Student: The target is a DUF2786 domain-containing protein from Dysgonomonas: MTKSDLIRKIKLILKHDNINKAENAGAKQGLEKALEILESNQRDLSGLDELDTTQAKAIAKFAIDFNNMKHNGEFFVALGESIEGKVPDEQFYKKLWKIMDEQNKKS

The starting minibinder is: SELEELKKRLSRLEIIKELSEIALDGVEDWWENFGQPEIAATKDEEEKERIRRRKERAQKGFNELIEALEERIEKVKEKIKEAEQ

Computed backbone of the complex, before any changes:
């Protein structure tokens, strides 16, 4: 997946009605910041502390990590390896619920 | 309301799933543009095996995540249908 493909996919998510719902404000903020990061080729962590939620910061950091990879997919490979065998267990669902609960408190 | 909370939960899960699918596309892109060419260029059988295993583990990780999200999404959709009756 090229940077252009990634930018296109993020823009498609941002056009969807679902992203504009209040419960997705953190994801929207993070994706908007991610576009800025990808388009500017930003490689440092500047500006991430200004984001409102952990989710927004994680999405923005993902874009920074993408810019720092030697190959476009290297970040995704490392991330996929890190979650292998852990996803269908109780800790995975607790992490998902924690992300959802954080967004609820902000709303 | 319980129904509104369920709908919020569904919309958040759908966004997480879309992001996970993008990540899986990234693994497949790495495999096609780096992994396979590197295997073809490398004579070291242990290095070839390492590269194949990286792809398999990463792909399995995101497939497992996406499947878990799909299952959770379907359960939440069922609860929404019940609450709307």
């Amino acid at each position: 997946m090229t940077k252009s493909d990634l930018i296109r996919k993020i823009k498609l998510i941002l056009k969807h009605d679902n992203i504009n719902k209040a419960e997705n404000a953190g994801a929207k903020q993070g994706l908007e910041k991610a576009l800025e990061i990808l388009e500017s080729n930003q490689r440092d962590l500047s500006g991430l502390d200004e984001l409102d939620t952990t989710q927004a910061k994680a999405i923005a950091k993902f874009a920074i990590d993408f810019n720092n990879m030697k190959h476009n997919g290297e970040f995704f490979v490392a991330l996929g390896e890190s979650i292998e065998g852990k996803v269908p267990d109780e800790q995975f669902y607790k992490k998902l619920w924690k992300i959802m609960d954080e967004q609820n408190k902000k709303s | 309301s319980e129904l509104e909370e369920l709908k919020k939960r569904l919309s958040r899960l759908e966004i997480i799933k879309e992001l996970s699918e993008i990540a899986l596309d990234g693994v497949e892109d790495w495999w096609e543009n780096f992994g396979q060419p590197e295997i073809a260029a490398t004579k070291d059988e242990e290095e070839k095996e390492r590269i194949r295993r990286r792809k398999e583990r990463a792909q399995k990780g995101f497939n497992e995540l996406i499947e878990a999200l799909e299952e959770r999404i379907e359960k939440v959709k069922e609860k929404i249908k019940e609450a709307e009756q």

Where do they meet?

Tutor: Two binder helices cover a largely helical surface, including target Phe76, Val77 and Ile83, with one helix reaching target Glu23 and Asn24. All structures and binding changes here are computed, not measured. Each trial makes swaps in the reference, the best binder so far.

Student: Is Phe34 to Arg worth synthesizing for tighter binding?

Tutor: Probably not; predicted binding looks unchanged. Phe34 only grazes target His71. Arginine packs against it and adds a hydrogen bond, without evident benefit, so Phe34 stays.

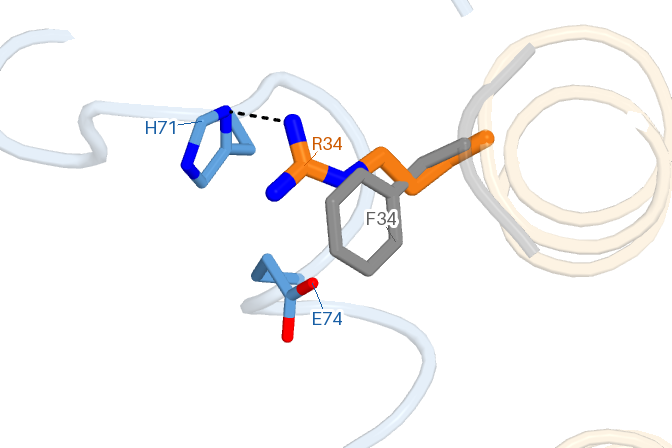
Phe34 to Arg near target His71 and Glu74, with old side chains gray, new ones orange and target residues blue. These views use one predicted model apiece and draw its polar contacts as dashes; the text goes by what most predictions agree on, which may be fewer bonds.

Student: Which binds more tightly, the reference or a variant with Lys8 to Phe, Arg12 to Phe, Leu13 to Ile and Trp30 to Ser?

Tutor: The reference, by a wide predicted margin. Lys8 and Arg12 lie against target Glu23, Trp30 covers target Gly73, Glu74 and Val77, and Leu13 has no regular partner. The variant cannot be placed reliably. Losing the large ring may hurt, but no swap is isolated.

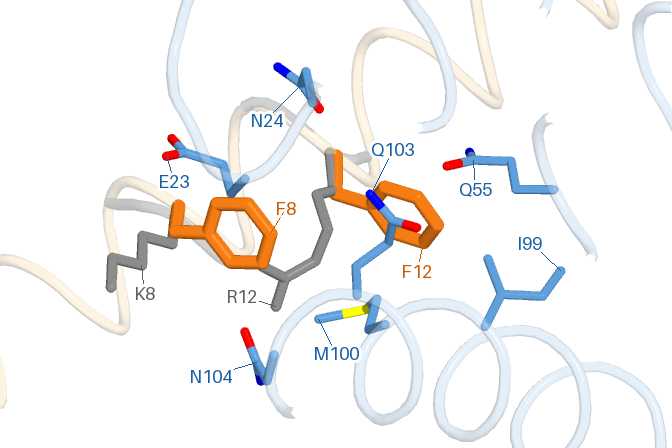
Arg12 to Phe and Lys8 to Phe, overlaid on the earlier pose near target Glu23 and Asn24.

Student: Will the target be bound less tightly after Ile16 to Ala?

Tutor: No, about equally tightly in the prediction. Isoleucine brushes target Leu96 and alanine brushes target Trp97, so there seems little to lose in this pose, although binder Leu65 leaves target Phe92. The reference stands.

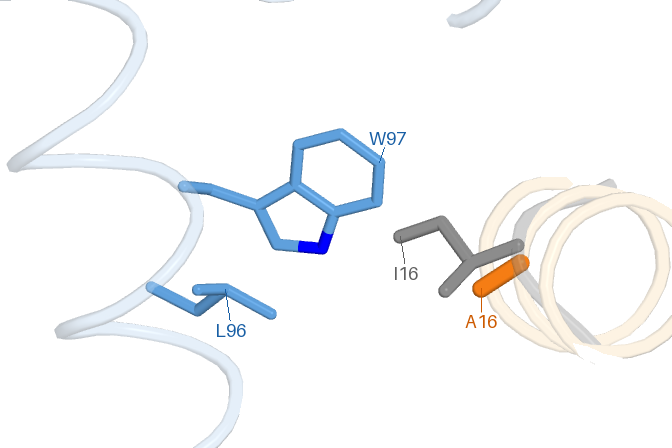
Ile16 to Ala beside target Leu96 and Trp97.

Student: Combining Glu5 to Met, Lys7 to Glu, Glu14 to Lys and Glu18 to Leu leaves binding about equal. True or false?

Tutor: False; predicted binding is worse. Only Glu18 has a substantial contact, with target Ile13. The variant lacks a dependable pose, so contacts cannot explain the decline.

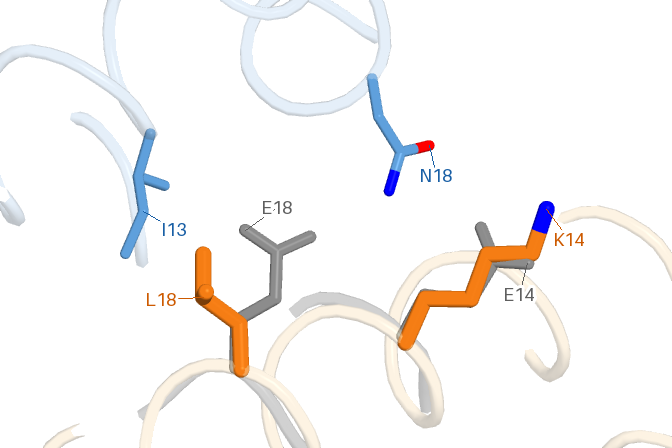
Glu18 to Leu and Glu14 to Lys, overlaid on the earlier pose near target Ile13 and Asn18.

Student: Would Trp30 to Phe be worth making?

Tutor: No, it is predicted to bind worse, and its placement is uncertain. Tryptophan's double ring spreads over target Gly73, Glu74 and Val77. Glycine has no side chain and leaves room on a helix, which a smaller ring probably fills less well.

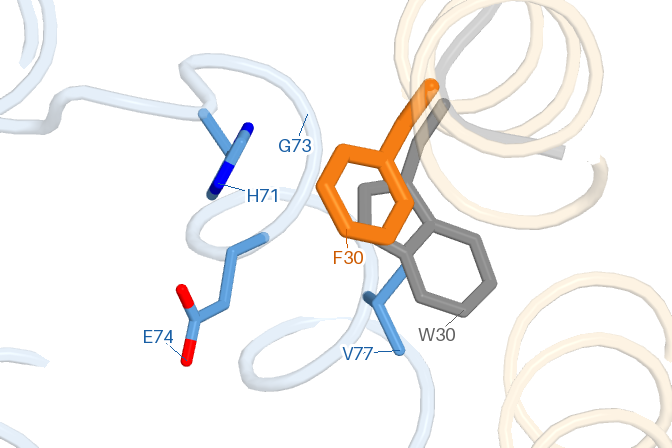
Trp30 to Phe near target Gly73, Glu74 and Val77.

Student: How does Glu18 to Ala with Ala23 to Gln compare with the reference?

Tutor: The reference is predicted to bind more tightly. Glu18 touches target Ile13, and Ala23 sits against target Phe76. A longer, polar glutamine might crowd that ring, but with two swaps and no trustworthy pose, that is conjecture.

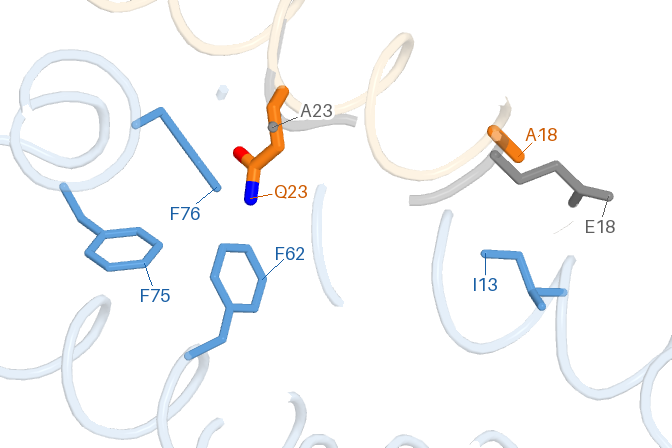
Ala23 to Gln and Glu18 to Ala, overlaid on the earlier pose near target Phe76 and Ile13.

Student: Does Ile15 to Glu loosen binding?

Tutor: No, predicted binding tightens, making this the new reference. Isoleucine rests on target Ile19 and Asn24; glutamate instead packs against target Trp97 and hydrogen-bonds to it, despite the like charge of target Asp101 nearby. The pose shifts: binder Lys8 and Ser11 release target Glu23, while binder Ile16 reaches target Tyr93 and binder Leu19 reaches target Met100 and Asn104. The gain may reflect this whole rearrangement.

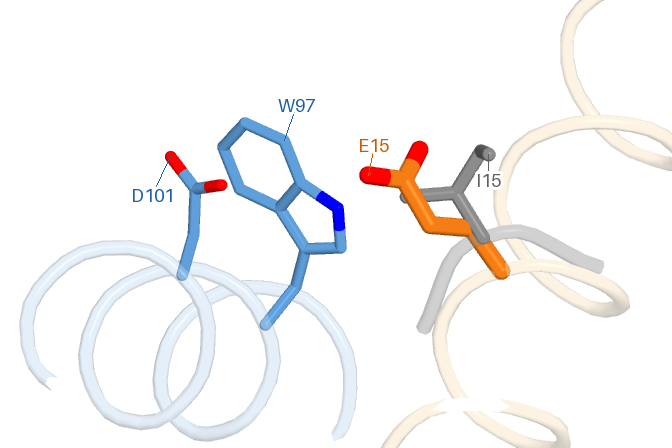
Ile15 to Glu near target Trp97 and Asp101, with the old binder overlaid on the new pose.

Student: Ala58 to Ser makes no real difference. True or false?

Tutor: False; predicted binding improves, and the swap is kept. Both residues nestle against target Val77 and Gly80, so the contacts offer no clear explanation. Serine does add a hydroxyl while staying small.

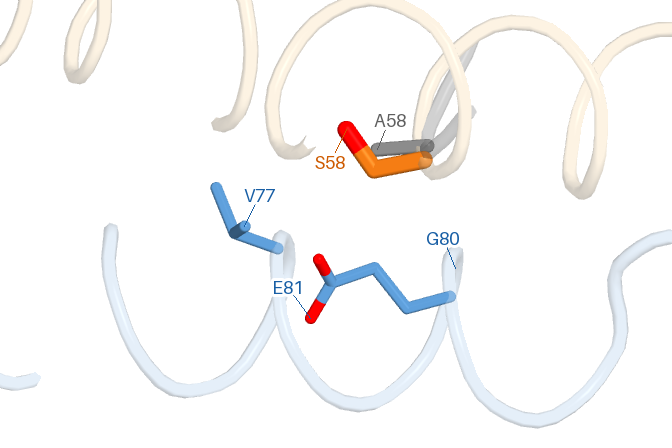
Ala58 to Ser beside target Val77, Gly80 and Glu81.

Student: Is Leu13 to Asn with Gly26 to Lys worth synthesizing?

Tutor: Likely yes; predicted binding is tighter, and both carry forward. Position 13 gives up target Tyr93, but Lys26 packs on target Phe76, which glycine hardly reaches, and binder Phe62 also gains contact with that ring. Lysine's hydrocarbon stem suits an aromatic face, though neither swap is tested alone.

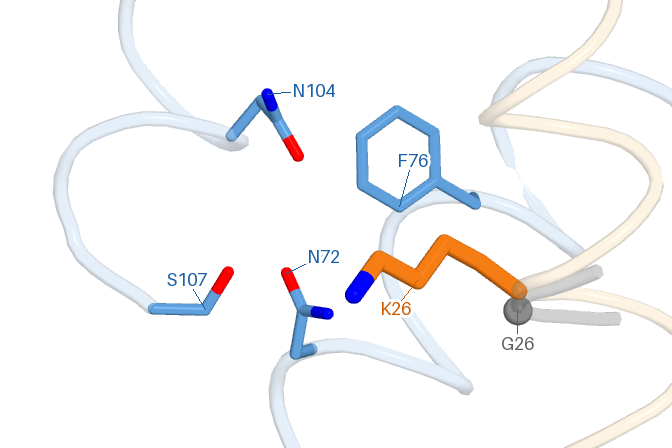
Gly26 to Lys near target Asn72, Phe76 and Asn104.

Student: Which binds better, the reference or a variant with Ile16 to Leu, Leu19 to Met, Lys60 to Arg and Arg72 to Glu?

Tutor: The variant, as modelled, and it becomes the reference. Leu16 adds target Leu96 to its contacts with target Tyr93 and Trp97. Met19 keeps target Trp97 and Met100 but leaves target Asp101, and Arg60 preserves the salt bridge to target Glu84.

Glu72 loses packing on target Tyr93 and trades a salt bridge with target Glu90 for a like-charge approach. However, binder Arg9 now pairs with that glutamate, and binder Arg12 packs on the tyrosine. Better hydrophobic fit may contribute, but the credit belongs to the set.

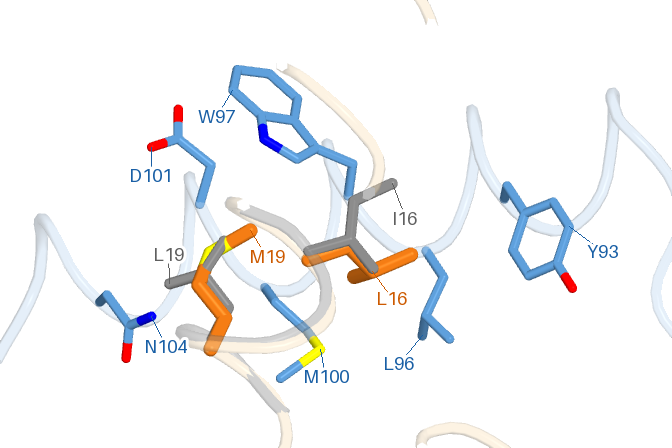
Leu19 to Met and Ile16 to Leu near target Tyr93, Leu96, Trp97 and Met100.

Student: Is binding weaker after Ser20 to Val, Gly61 to Trp, Leu65 to Met and Glu72 to Asp?

Tutor: Yes, much weaker in the prediction, with no convincing pose. Ser20 skims target Met100, Glu72 lies near target Glu90, and Leu65 packs on target Ile83, Tyr93 and Leu96. Gly61 faces target Gly80, Ile83 and Glu84, where tryptophan might not fit, though any of the swaps could contribute.

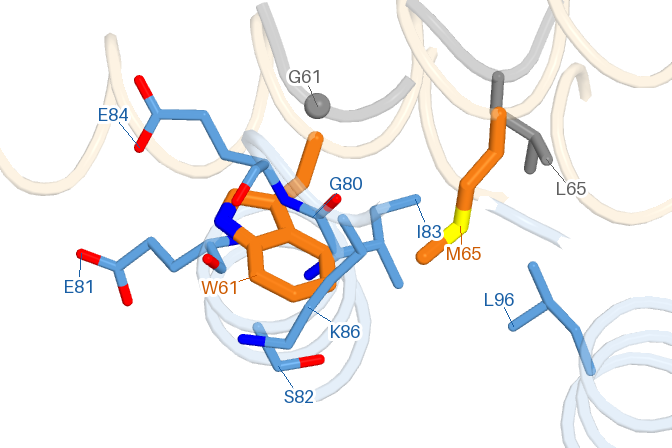
Leu65 to Met and Gly61 to Trp, overlaid on the earlier pose near target Gly80, Ile83 and Leu96.

Student: The Arg57 to Lys variant and the reference bind about equally. True or false?

Tutor: True, as predicted, so Arg57 stays. Lysine loses the salt bridge to target Glu84 but still packs there and also touches target Glu81. That particular bridge appears dispensable.

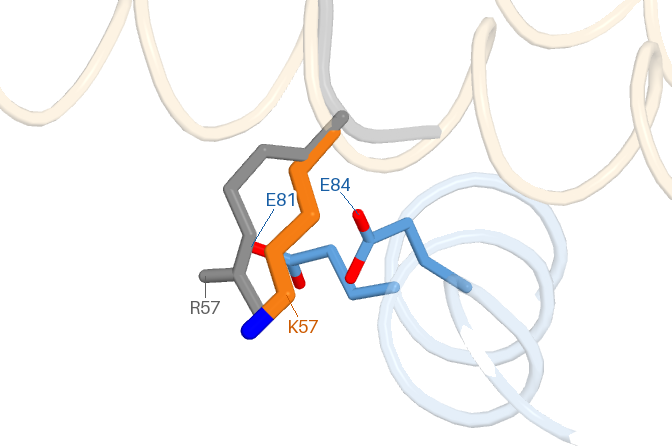
Arg57 to Lys beside target Glu81 and Glu84.

Student: Should I make Glu15 to Ser, Leu16 to Glu, Glu64 to Lys and Leu65 to Val together?

Tutor: No, expect weaker binding. Ser15 loses the hydrogen bond to target Trp97, Glu16 scarcely reaches target Tyr93 and Trp97, and Val65 falls short of target Leu96. Position 64 moves its hydrogen bond from the backbone of target Gly85 to that of Lys86. Binder Arg9 and Arg12 lose contacts too. Together, the swaps seem to uncover the hydrophobic patch.

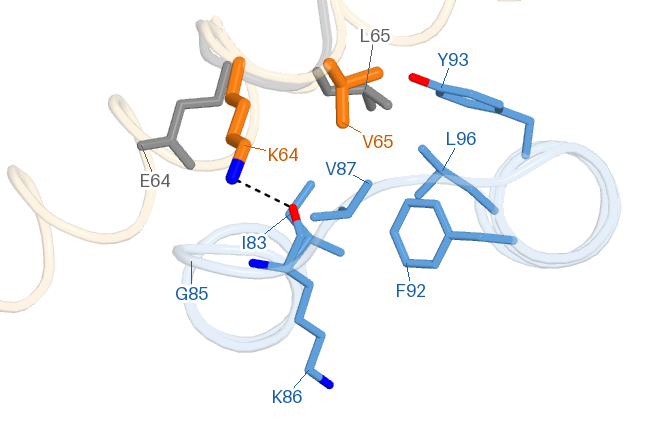
Leu65 to Val and Glu64 to Lys near target Ile83, Gly85, Lys86 and Leu96.

Student: Which holds the target more tightly, Phe34 to Tyr or the reference?

Tutor: The reference, by prediction. Phe34 now packs on target Phe66, Met69 and Lys70, whereas tyrosine finds no lasting contact, and binder Arg12 leaves target Tyr93. The hydroxyl may suit this mostly nonpolar spot poorly. Arginine was tolerated earlier, but Phe34 was hardly engaged then.

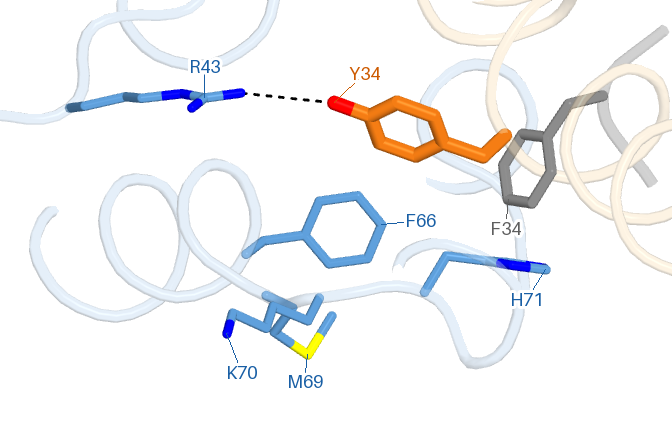
Phe34 to Tyr near target Phe66, Met69 and Lys70.

Student: Will Ser58 to Lys weaken binding?

Tutor: Yes, the predicted loss is large, and no reliable pose emerges. In the current reference, serine tucks against target Val77 and Gly80 and hydrogen-bonds to the backbone of target Phe76 and Val77. A space that accepts alanine and serine is probably too tight for lysine.

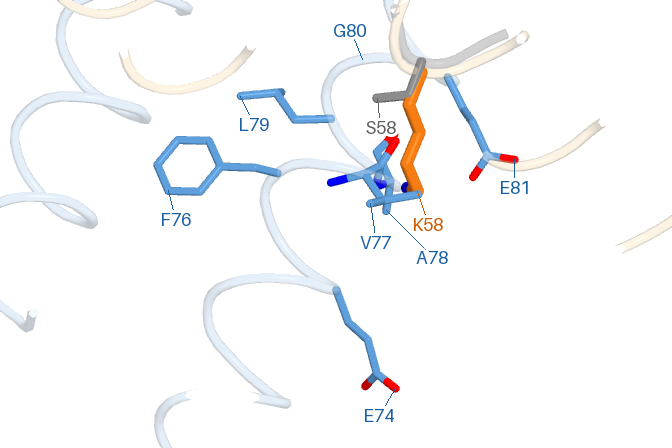
Ser58 to Lys, overlaid on the earlier pose near target Phe76, Val77 and Gly80.

Student: Binding stays about equal with Trp30 to Lys, Glu38 to Ser, Phe62 to Ser and Ala68 to Met. True or false?

Tutor: False; predicted binding is far worse, and the pose is unresolved. Glu38 and Ala68 are peripheral, but Trp30 covers target Gly73, Glu74 and Val77, and Phe62 packs on target Phe76, Leu79, Gly80 and Ile83. Removing both rings plausibly strips away central packing.

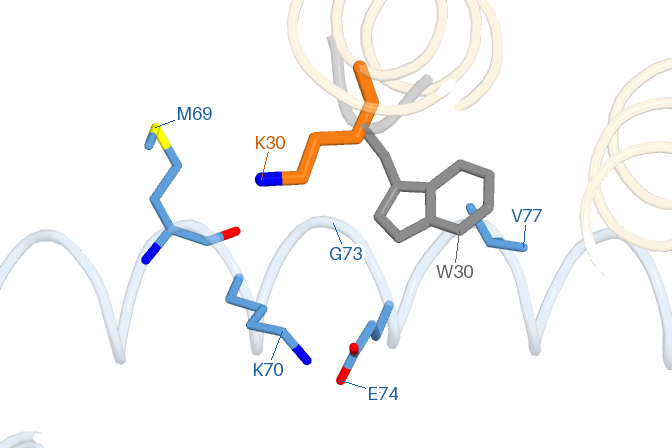
Trp30 to Lys, overlaid on the earlier pose near target Gly73, Glu74 and Val77.

Student: Is Arg60 to Glu worth synthesizing?

Tutor: Probably not; predicted binding barely moves, so Arg60 remains. Glutamate still touches target Glu84 but cannot form the salt bridge, and binder Arg57 stops packing there. Tolerating a charge reversal suggests this edge contributes little, perhaps because water screens it.

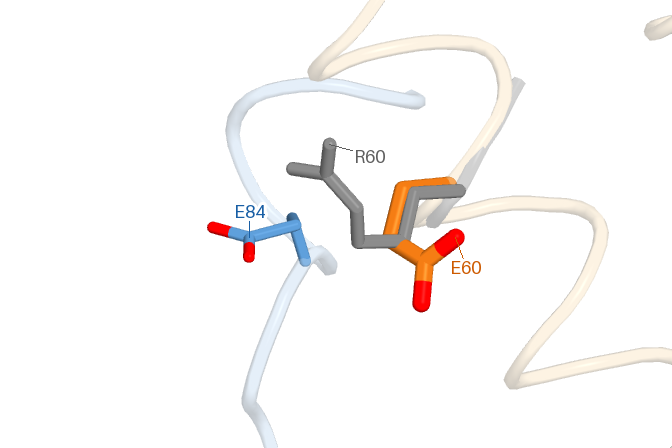
Arg60 to Glu beside target Glu84.

Student: How does the reference compare with Arg9 to Pro, Leu16 to Ala, Asn33 to Gln and Leu65 to Ile combined?

Tutor: The reference has the tighter predicted binding. Proline loses the salt bridge to target Glu90 and may disturb its own helix. Ala16 gives up close packing on target Tyr93, Leu96 and Trp97, and binder Glu15 loses its hydrogen bond. Gln33 stays peripheral, while Ile65 adds target Phe92. Alanine at 16 was tolerated before the pose shifted, so its share of this loss is uncertain.

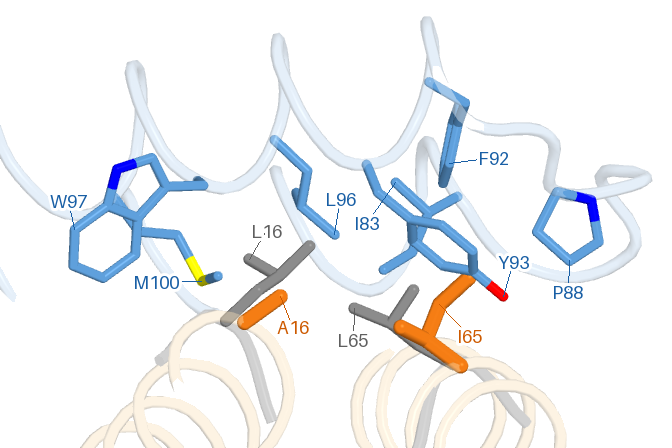
Leu65 to Ile and Leu16 to Ala near target Phe92, Tyr93, Leu96 and Trp97.

Student: Is the target held less tightly after Phe62 to Tyr?

Tutor: No, about equally in the prediction, and the reference stands. Tyrosine keeps the ring's packing and adds hydrogen bonds to the backbone of target Phe76 and Gly80. These may be offset by binder Arg12 leaving target Tyr93 and binder Val27 leaving target Phe76.

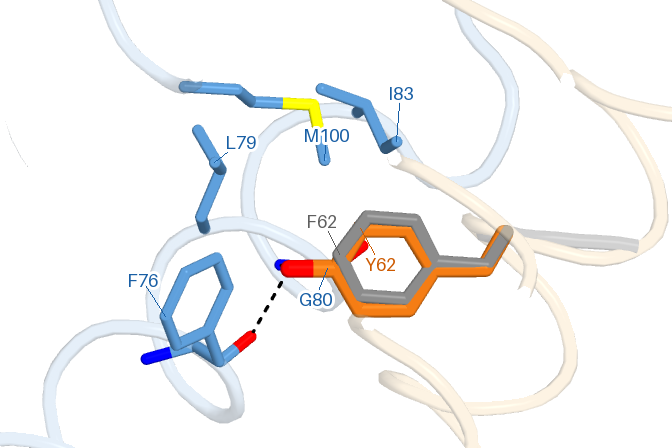
Phe62 to Tyr near target Phe76, Leu79, Gly80 and Ile83.

Student: Which design is best overall?

Tutor: The reference carrying Asn13, Glu15, Leu16, Met19, Lys26, Ser58, Arg60 and Glu72. It has a confidently modelled interface and far better predicted binding than the start: SELEELKKRLSRNEELKEMSEIALDKVEDWWENFGQPEIAATKDEEEKERIRRRKERSQRGFNELIEALEEEIEKVKEKIKEAEQ

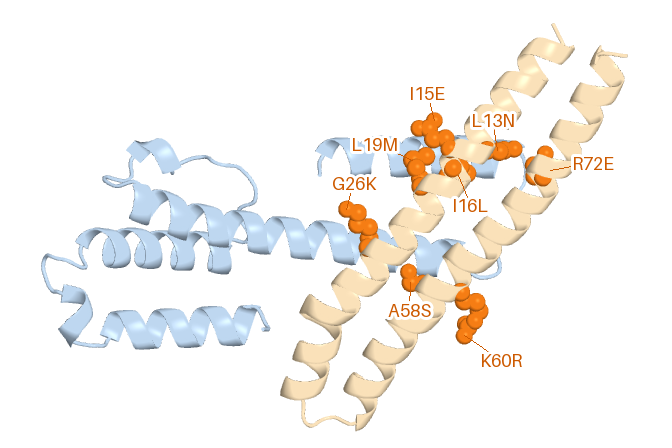
The final complex, with the target pale blue, the binder pale orange and side chains that differ from the start as orange spheres.

Student: What does this target want from a binder?

Tutor: The predictions favor covering two hydrophobic patches. Along target Gly73 to Ile83, they favor tryptophan at binder position 30, phenylalanine or tyrosine at 62, and a small serine at 58. Around target Tyr93, Leu96, Trp97 and Met100, they favor glutamate at 15 as a hydrogen-bond partner. Nonpolar Leu16, Met19 and Leu65 cover that patch, though the evidence for them comes from combined swaps. Phe34 suits target Phe66 and Met69, while individual salt bridges to target Glu84 seem optional.

They disfavor shrinking Trp30, placing a long side chain at 58, adding a hydroxyl to Phe34, and thinning the packing around target Trp97.